User: How does this antibody Fv sit on its target, the molybdopterin synthase sulfur carrier subunit from Actinomycetes?

Target sequence: MQVIRVHYWAAARSAAGVAEEDVDVPGPVTLADLRADLVRRHPESDRLADVIKVCSVVIGDRPVSSSDPGSVLVEPGDTVEFLPPFAGG

Starting design: VH: QVQLVQSGAEVKKPGASVKVSCKGSGYTFTDYYMHWVRQAPGQRLEWIGEIEPEKGATKYNQKFKGRVTLTVDISASTAYMELSSLRSEDTAVYYCARMPRFGINKLDIWGQGTLVTVSS VL: DVVMTQSPLSLPVTPGEPASISCRSSQSIDWLDDFDFLNWYLQKPGQSPQLLIYGISNRASGVPDRFSGSGSGTDFTLKISRVEAEDVGVYYCMQVGIKTSTFGQGTKVEIK

In silico complex, binder last:
């Protein structure tokens, strides 16, 4: 069983309804596929799809610099952090 | 070899319920969503809903408004669709189909179909 | 909910000639940014549906190269460059969405 750990912060935590979750994966997955799976597994959330699209992402201790989540791989054992921008005026 | 094998045909009276099973084999059951689709005689394919098997998260076509329940038994690699308060309009072939959780979403393997006949 | 509209609904063809099937969605399919979630299925008489094209333009395993898919946004097309007798059946487009999934009405392809 291969696992990616997901942490949600601030508005992403509120939208997901949990601070963290583990996701069983068959092997390396793209960040795009991971985001889609996370949204799909929270069907009661009206906001997670919109919030997660604007989150900054950190994998392990490295911020993701690519604007294309389809080009970013997440490996089993990684922790993925979703950090939304501050809401503000 | 990857297969989805569904339970046999059912004949039901209006007002009853039916529960159709779909057993997956040859793959890791929790790596795939399970979709349910029906087709009344001479009609189009109609999406019923999907279930994510690890967490049990479900989505339903609103047309079925609380009459459908999707569940899984992971240890048996089996998905279930229960449809209640049956009407004659529910006479159809019911299919299960799997979809990868990761990668391009597609219903790549389908069950053989289960005919449910609702008649008085 | 996304509505998928196919045209034509009935398509009689002569073997060896091309065929084209249109599928239009009521909302842009790429609104989630990450995937094209438009697939095509063929249901031959008396059979379960089978995957033909996925992600707009990718042929499923074993699908001949006479089948091609294209499109973007709300407008999608399946083409058969030369129809063969084994291609008869009902073709469905399907939008696979994060909230809901929807089939088109189907296009019945038959030999005239």
């Amino acid at each position: 069983m291969q696992v990616i750990r997901v942490h949600y912060w601030a508005a992403a935590r509120s939208a997901a309804g949990v601070a963290e979750e583990d996701v069983d994966v068959p092997g390396p997955v793209t960040l795009a596929d991971l985001r889609a799976d996370l949204v799909r597994r929270h069907p009661e959330s009206d906001r997670l799809a919109d919030v997660i699209k604007v989150c900054s992402v950190v994998i392990g201790d490295r911020p993701v610099s690519s604007s294309d989540p389809g080009s970013v791989l997440v490996e089993p054992g990684d922790t993925v952090e979703f950090l939304p921008p501050f809401a503000g005026g | 070899q990857v297969q989805l094998v569904q339970s046999g045909a059912e004949v039901k009276k209006p007002g009853a319920s039916v529960k159709v099973s779909c057993k997956g084999s040859g793959y890791t059951f929790t790596d795939y969503y399970m979709h349910w689709v029906r087709q009344a005689p001479g009609q189009r394919l109609e999406w019923i809903g999907e279930i994510e098997p690890e967490k049990g998260a479900t989505k339903y076509n609103q047309k079925f408004k609380g009459r459908v329940t999707l569940t899984v038994d992971i240890s048996a690699s089996t998905a279930y669709m229960e449809l209640s308060s049956l009407r004659s309009e529910d006479t159809a072939v019911y299919y299960c189909a799997r979809m990868p959780r990761f990668g391009i979403n597609k219903l790549d393997i389908w069950g053989q179909g289960t005919l449910v006949t609702v008649s008085s | 909910d996304v509505v998928m509209t196919q045209s034509p609904l009935s398509l009689p063809v002569t073997p060896g000639e091309p065929a084209s099937i249109s599928c239009r969605s009521s909302q842009s399919i790429d609104w989630l940014d990450d995937f094209d979630f438009l697939n095509w299925y063929l249901q031959k008489p008396g059979q379960s549906p089978q995957l033909l094209i996925y992600g707009i333009s990718n042929r499923a395993s074993g699908v001949p190269d006479r089948f091609s898919g294209s499109g973007s946004g709300t407008d999608f097309t399946l083409k058969i460059s030369r129809v063969e007798a084994e291609d008869v059946g009902v073709y469905y487009c399907m939008q696979v969405g994060i909230k809901t999934s929807t089939f088109g009405q189907g296009t019945k392809v038959e030999i005239k």

Advisor: All structures and binding outcomes here are computed predictions, not measurements. Numbering runs sequentially along each chain, and binder residues are marked heavy or light.

The Fv sits over the target helix spanning A32 to R41. In CDR-H3, heavy F102 lies against target V25, P26 and V29, while heavy R101 pairs with target D37. Heavy E50 and E54 form salt bridges with target R40 and R41, respectively, and light CDR-L1 reaches target A32, R35, A36 and K53. This is the first parent sequence, and any design that improves on the parent replaces it.

User: What does heavy F102L do?

Advisor: Computed binding goes down sharply. The phenyl ring spans target V25, P26, V29, D33 and D37, whereas with leucine the Fv cannot be placed reliably. The smaller side chain may cover this patch too poorly.

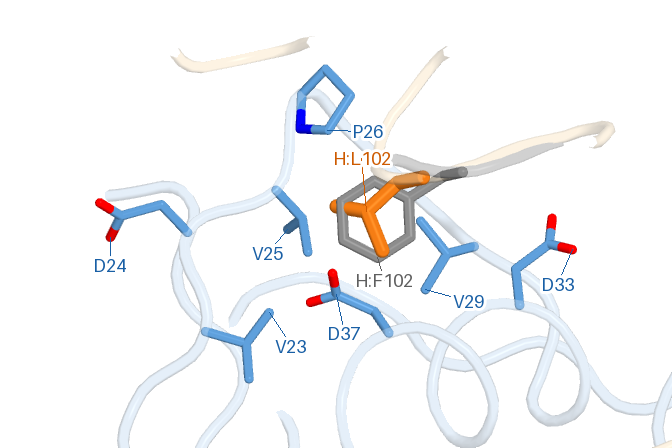
Heavy F102L, with the old side chain gray, the new one orange, and target residues including V25, P26 and V29 blue. These views use one predicted model apiece and draw its polar contacts as dashes; the text follows the consensus of the predictions, so the two can differ.

User: And heavy E54N?

Advisor: Computed binding goes up, making this the parent sequence. Glutamate bridges to target R41 but also sits near the negative target D24, which asparagine only grazes. Heavy R101 gains a hydrogen bond to the target D24 backbone, heavy K59 gains one to the target R40 backbone, and heavy Y33 switches its bond from target D37 to R40. In this setting, less repulsion and the rearranged bonds may outweigh the lost bridge.

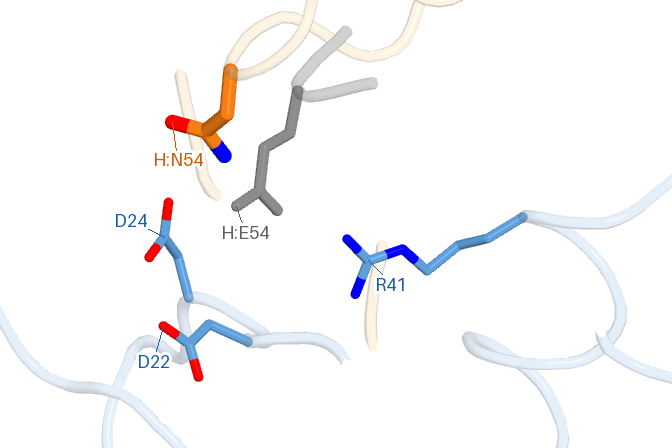
Heavy E54N beside target D22, D24 and R41.

User: How about heavy Y33Q + light L32F?

Advisor: The pair sends computed binding far down. In the parent, heavy Y33 bonds to target R40, and light L32 rests against target R35, A36 and V39. No dependable arrangement emerges for the new design, so contacts cannot show which change is responsible.

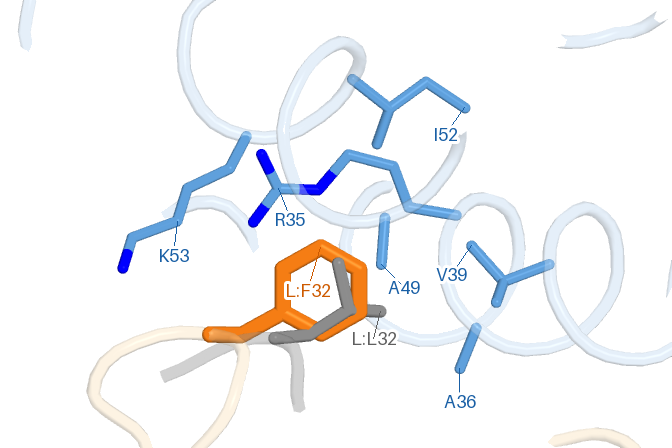
Light L32F near target R35, A36 and V39.

User: What happens with heavy D31F + heavy F102Q?

Advisor: Computed binding goes down. Heavy F31 covers target D24, V25 and P26, where aspartate only brushes P26. Heavy Q102 hydrogen-bonds to target D37 but gives up the ring's contacts with target V23, V25, P26 and D33. That loss plausibly outweighs the gains, though neither change is isolated.

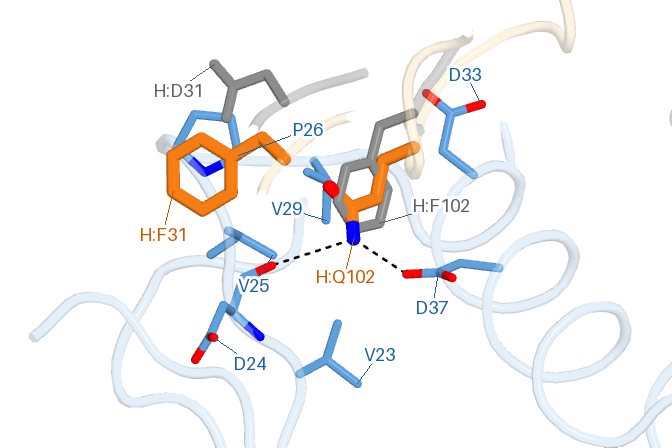
Heavy D31F + heavy F102Q with target V25, P26, V29 and D37.

User: And light D33T?

Advisor: Computed binding goes down a long way. The aspartate forms a salt bridge with target K53 in the parent, while threonine finds no lasting partner. This suggests that a negative charge facing that lysine matters.

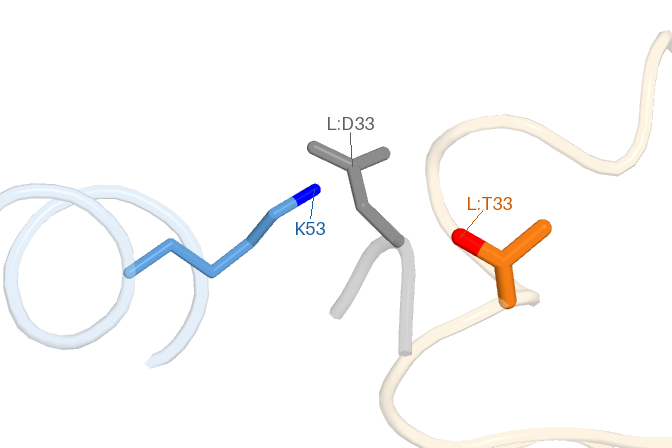
Light D33T beside target K53.

User: What about heavy R101P + light D34L?

Advisor: They bring computed binding down steeply. Proline loses heavy R101's salt bridge to target D37 and its bond to the target D24 backbone. Light L34 touches target A36 instead of pairing with target R35. Heavy G103 also loses its bond to target D33, perhaps because proline constrains the loop. Either change could account for the drop.

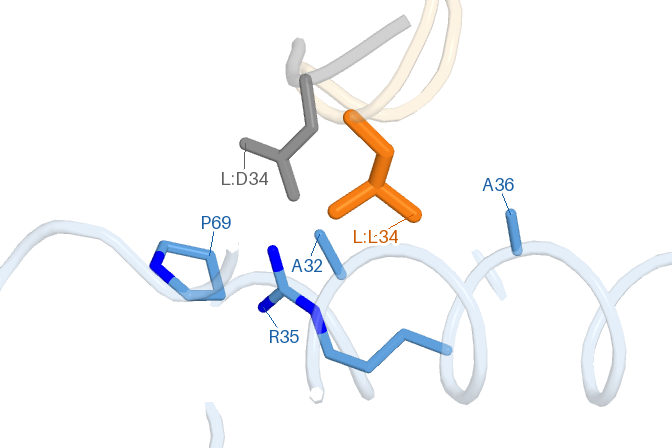
Light D34L among target A32, R35, A36 and P69.

User: How does light D33G + light D34Y fare?

Advisor: Computed binding again goes far down. The salt bridges to target K53 and R35 disappear, with glycine making no stable contact and tyrosine leaning on target A32. Neutral residues seem a poor match for these basic side chains.

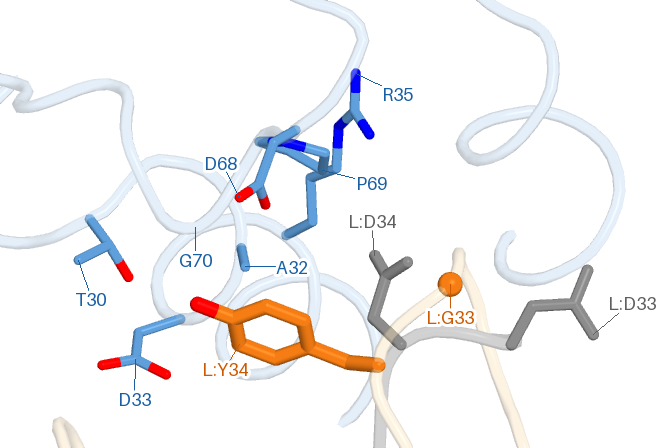
Light D33G + light D34Y near target A32, R35 and P69.

User: And heavy G103H + light F35W?

Advisor: This design takes computed binding down substantially. Histidine keeps the backbone bond to target D33, but tryptophan loses phenylalanine's contact with target A36, and light W31 comes away from target R40. Added bulk at either position may disturb the fit.

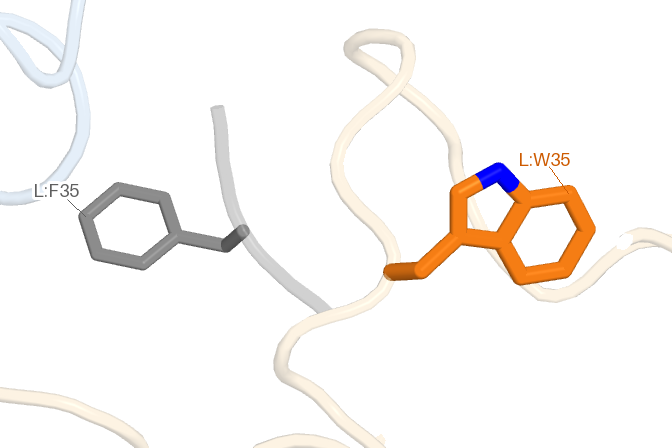
Light F35W, with the old binder overlaid on the new pose and no target residue near enough to draw.

User: What comes of heavy E50W + light W31M?

Advisor: Computed binding goes down. Heavy W50 still touches target R40 but cannot replace glutamate's salt bridge. Light M31 loses tryptophan's hold on target A36, V39 and R40, and the Fv shifts. Both charge pairing and broad aromatic contact may help seat this helix.

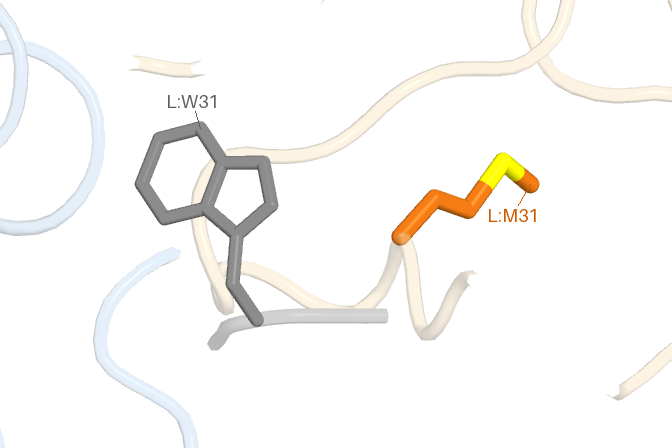
Light W31M, with the old binder superimposed on the new pose and no target residue within drawing range.

User: What about heavy N54H?

Advisor: Computed binding stays about level, and the parent sequence is kept. Histidine lies more fully against target D24 than asparagine does, but that extra contact apparently adds little.

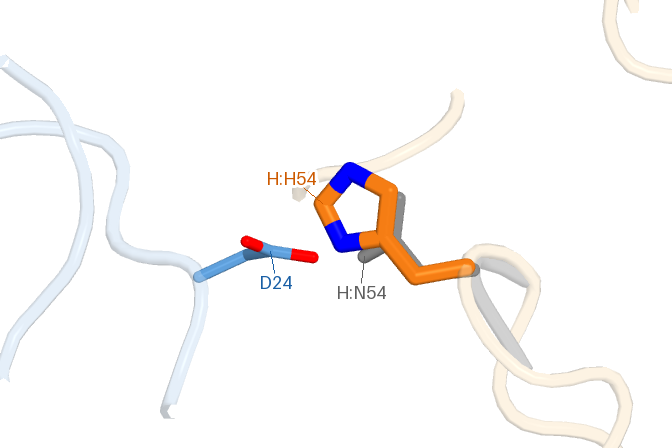
Heavy N54H next to target D24.

User: And light W31D + light F35Y?

Advisor: Together they move computed binding down. Light Y35 reaches target R35 as well as A36, but light D31 keeps none of tryptophan's contacts with target A36, V39 and R40. The Fv shifts in both designs that remove this tryptophan, hinting that its large ring steadies this parent's placement.

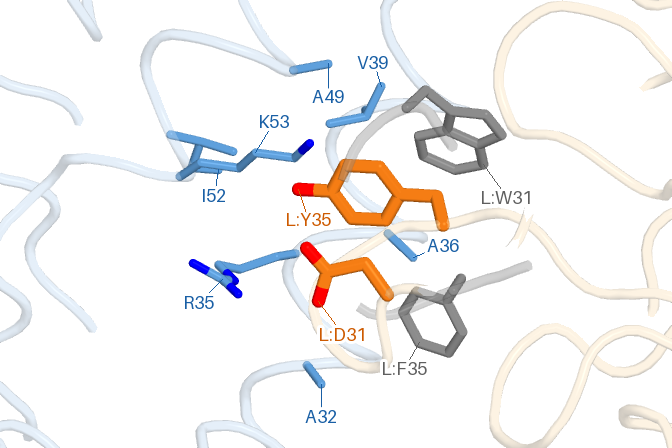
Light W31D + light F35Y near target R35, A36 and V39.

User: What does heavy G103K do?

Advisor: With lysine, computed binding goes down. Glycine's backbone hydrogen bond to target D33 is lost, and lysine only skims that aspartate despite its opposite charge. The loop may need glycine's small size or flexibility.

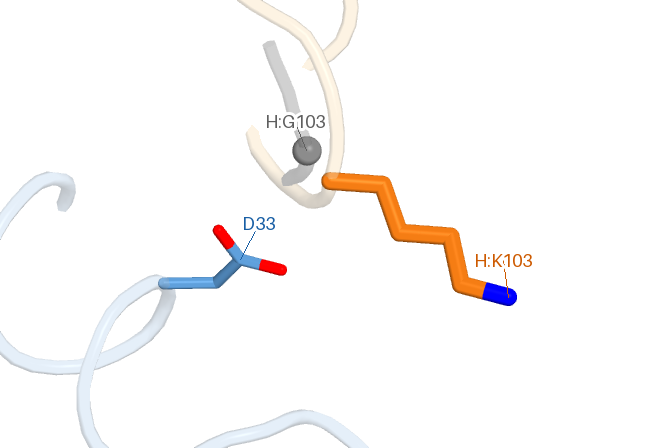
Heavy G103K beside target D33.

User: How about heavy T58A + light F35Y?

Advisor: Computed binding goes up, and both changes join heavy E54N in the parent sequence. Heavy A58 just reaches target P43, where threonine has no stable contact, and the ring at light 35 moves from target A36 to A32. Heavy Y33 bonds to target D37 again, but that also happens in several poorer designs. These contacts do not clearly explain the gain or single out either change.

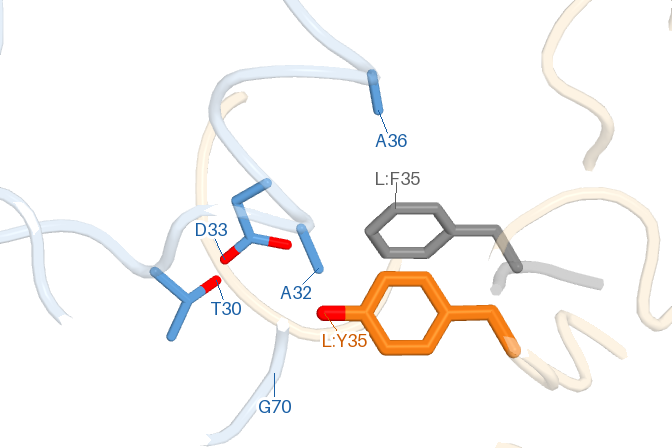
Light F35Y with target A32, D33 and A36.

User: And heavy G103H alone, on this parent?

Advisor: It brings computed binding down. Histidine keeps the backbone bond to target D33 and even adds another hydrogen bond to it, while light I98 loses contact with target R40. As with lysine, I infer that a large side chain suits this loop position less well than glycine.

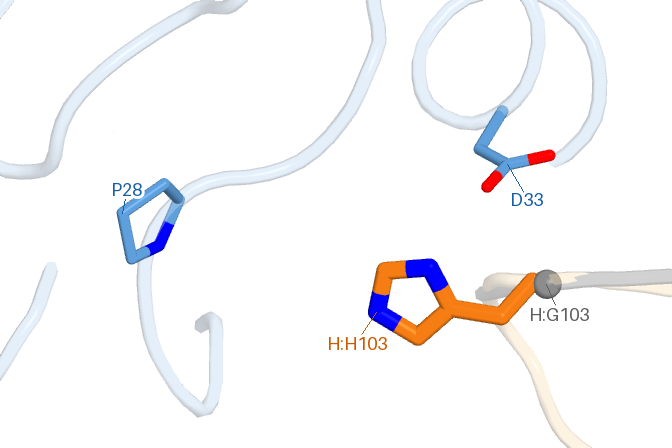
Heavy G103H near target P28 and D33.

User: What happens with heavy E52L + heavy F102Y?

Advisor: Computed binding goes down by a wide margin. Leucine removes a negative charge near target D37 and still touches target R41. Tyrosine keeps target P26, V29 and D33 but loses V25 and D37. Its hydroxyl may fit the largely nonpolar patch badly, although the leucine could also contribute.

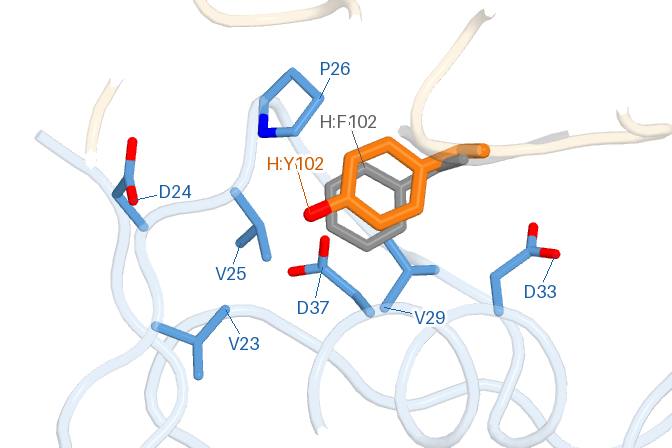
Heavy F102Y among target V25, P26, V29 and D37.

User: And heavy D31Y + heavy N54E?

Advisor: This pair sends computed binding up and is carried into the parent sequence. Tyrosine lies over target V25 and P26, where aspartate hardly reaches P26. The restored glutamate, unlike the loosely touching asparagine, bonds to the target D24 backbone and bridges to target R41. Heavy E52 now pairs with target R41 too, and light D33 with target K53. Since removing heavy E54 helps in the starting design, either its value depends on its surroundings or the tyrosine carries this gain.

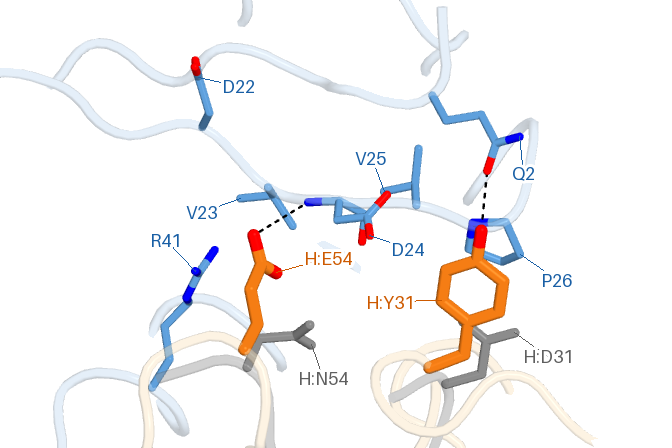
Heavy D31Y + heavy N54E with target D24, V25, P26 and R41.

User: What about heavy Y31N + heavy E52D?

Advisor: Computed binding goes down sharply. Asparagine retains target P26 but loses V25. Aspartate keeps glutamate's charge yet loses the bridge to target R41, probably because it is shorter. Heavy K55 and A57 also leave that arginine. Either change may be responsible.

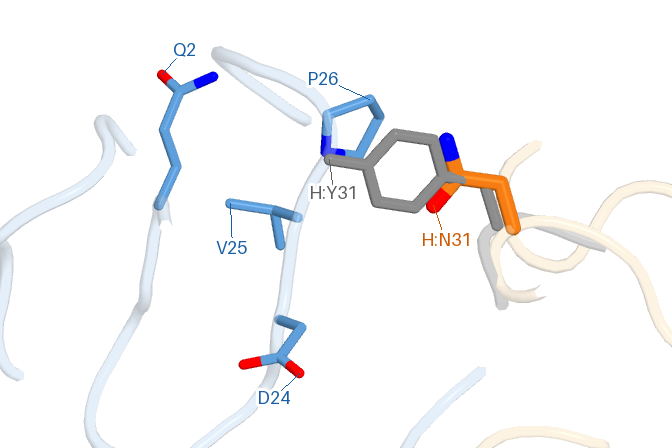
Heavy Y31N near target D24, V25 and P26.

User: Which design is best overall?

Advisor: It is heavy D31Y + heavy T58A + light F35Y, with heavy 54 back at its original glutamate. Relative to the start, computed binding goes up greatly, and the interface is predicted with confidence.

Final design: VH: QVQLVQSGAEVKKPGASVKVSCKGSGYTFTYYYMHWVRQAPGQRLEWIGEIEPEKGAAKYNQKFKGRVTLTVDISASTAYMELSSLRSEDTAVYYCARMPRFGINKLDIWGQGTLVTVSS VL: DVVMTQSPLSLPVTPGEPASISCRSSQSIDWLDDYDFLNWYLQKPGQSPQLLIYGISNRASGVPDRFSGSGSGTDFTLKISRVEAEDVGVYYCMQVGIKTSTFGQGTKVEIK

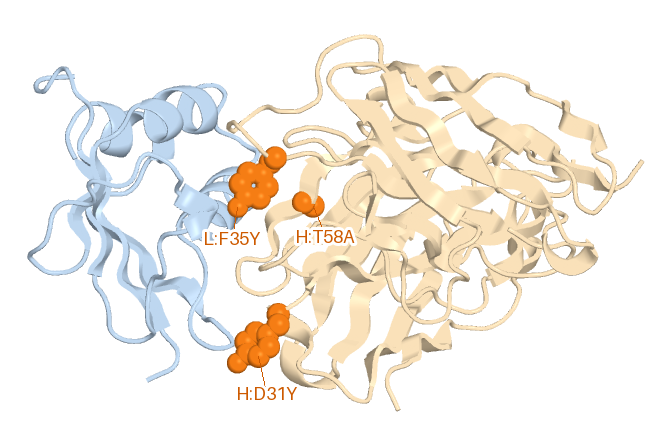
The whole final complex, with the target pale blue, the binder pale orange, and side chains that differ from the start as orange spheres.

User: What does this target want from a binder?

Advisor: The predictions favor aromatic cover over the target's V25, P26 and V29 patch, with phenylalanine at heavy 102 and, less certainly, tyrosine at heavy 31. Around it, they favor matched charges: heavy E50 for target R40, a glutamate's reach at heavy 52 for target R41, heavy R101 for target D37, and light D33 for target K53. Heavy 54 is more permissive, accepting glutamate, asparagine or histidine depending on context.

Along the helix, the favored design has heavy Y33 bonding to target D37, and both light Y35 and the heavy G103 backbone bonding to target D33.

Single changes argue against leucine at heavy 102, large side chains at heavy 103, and losing the charge at light 33. Paired changes add more tentative warnings against polar residues at heavy 102, shortening heavy E52, and replacing light W31 or D34. An added contact is seldom favored when an established one is lost in exchange.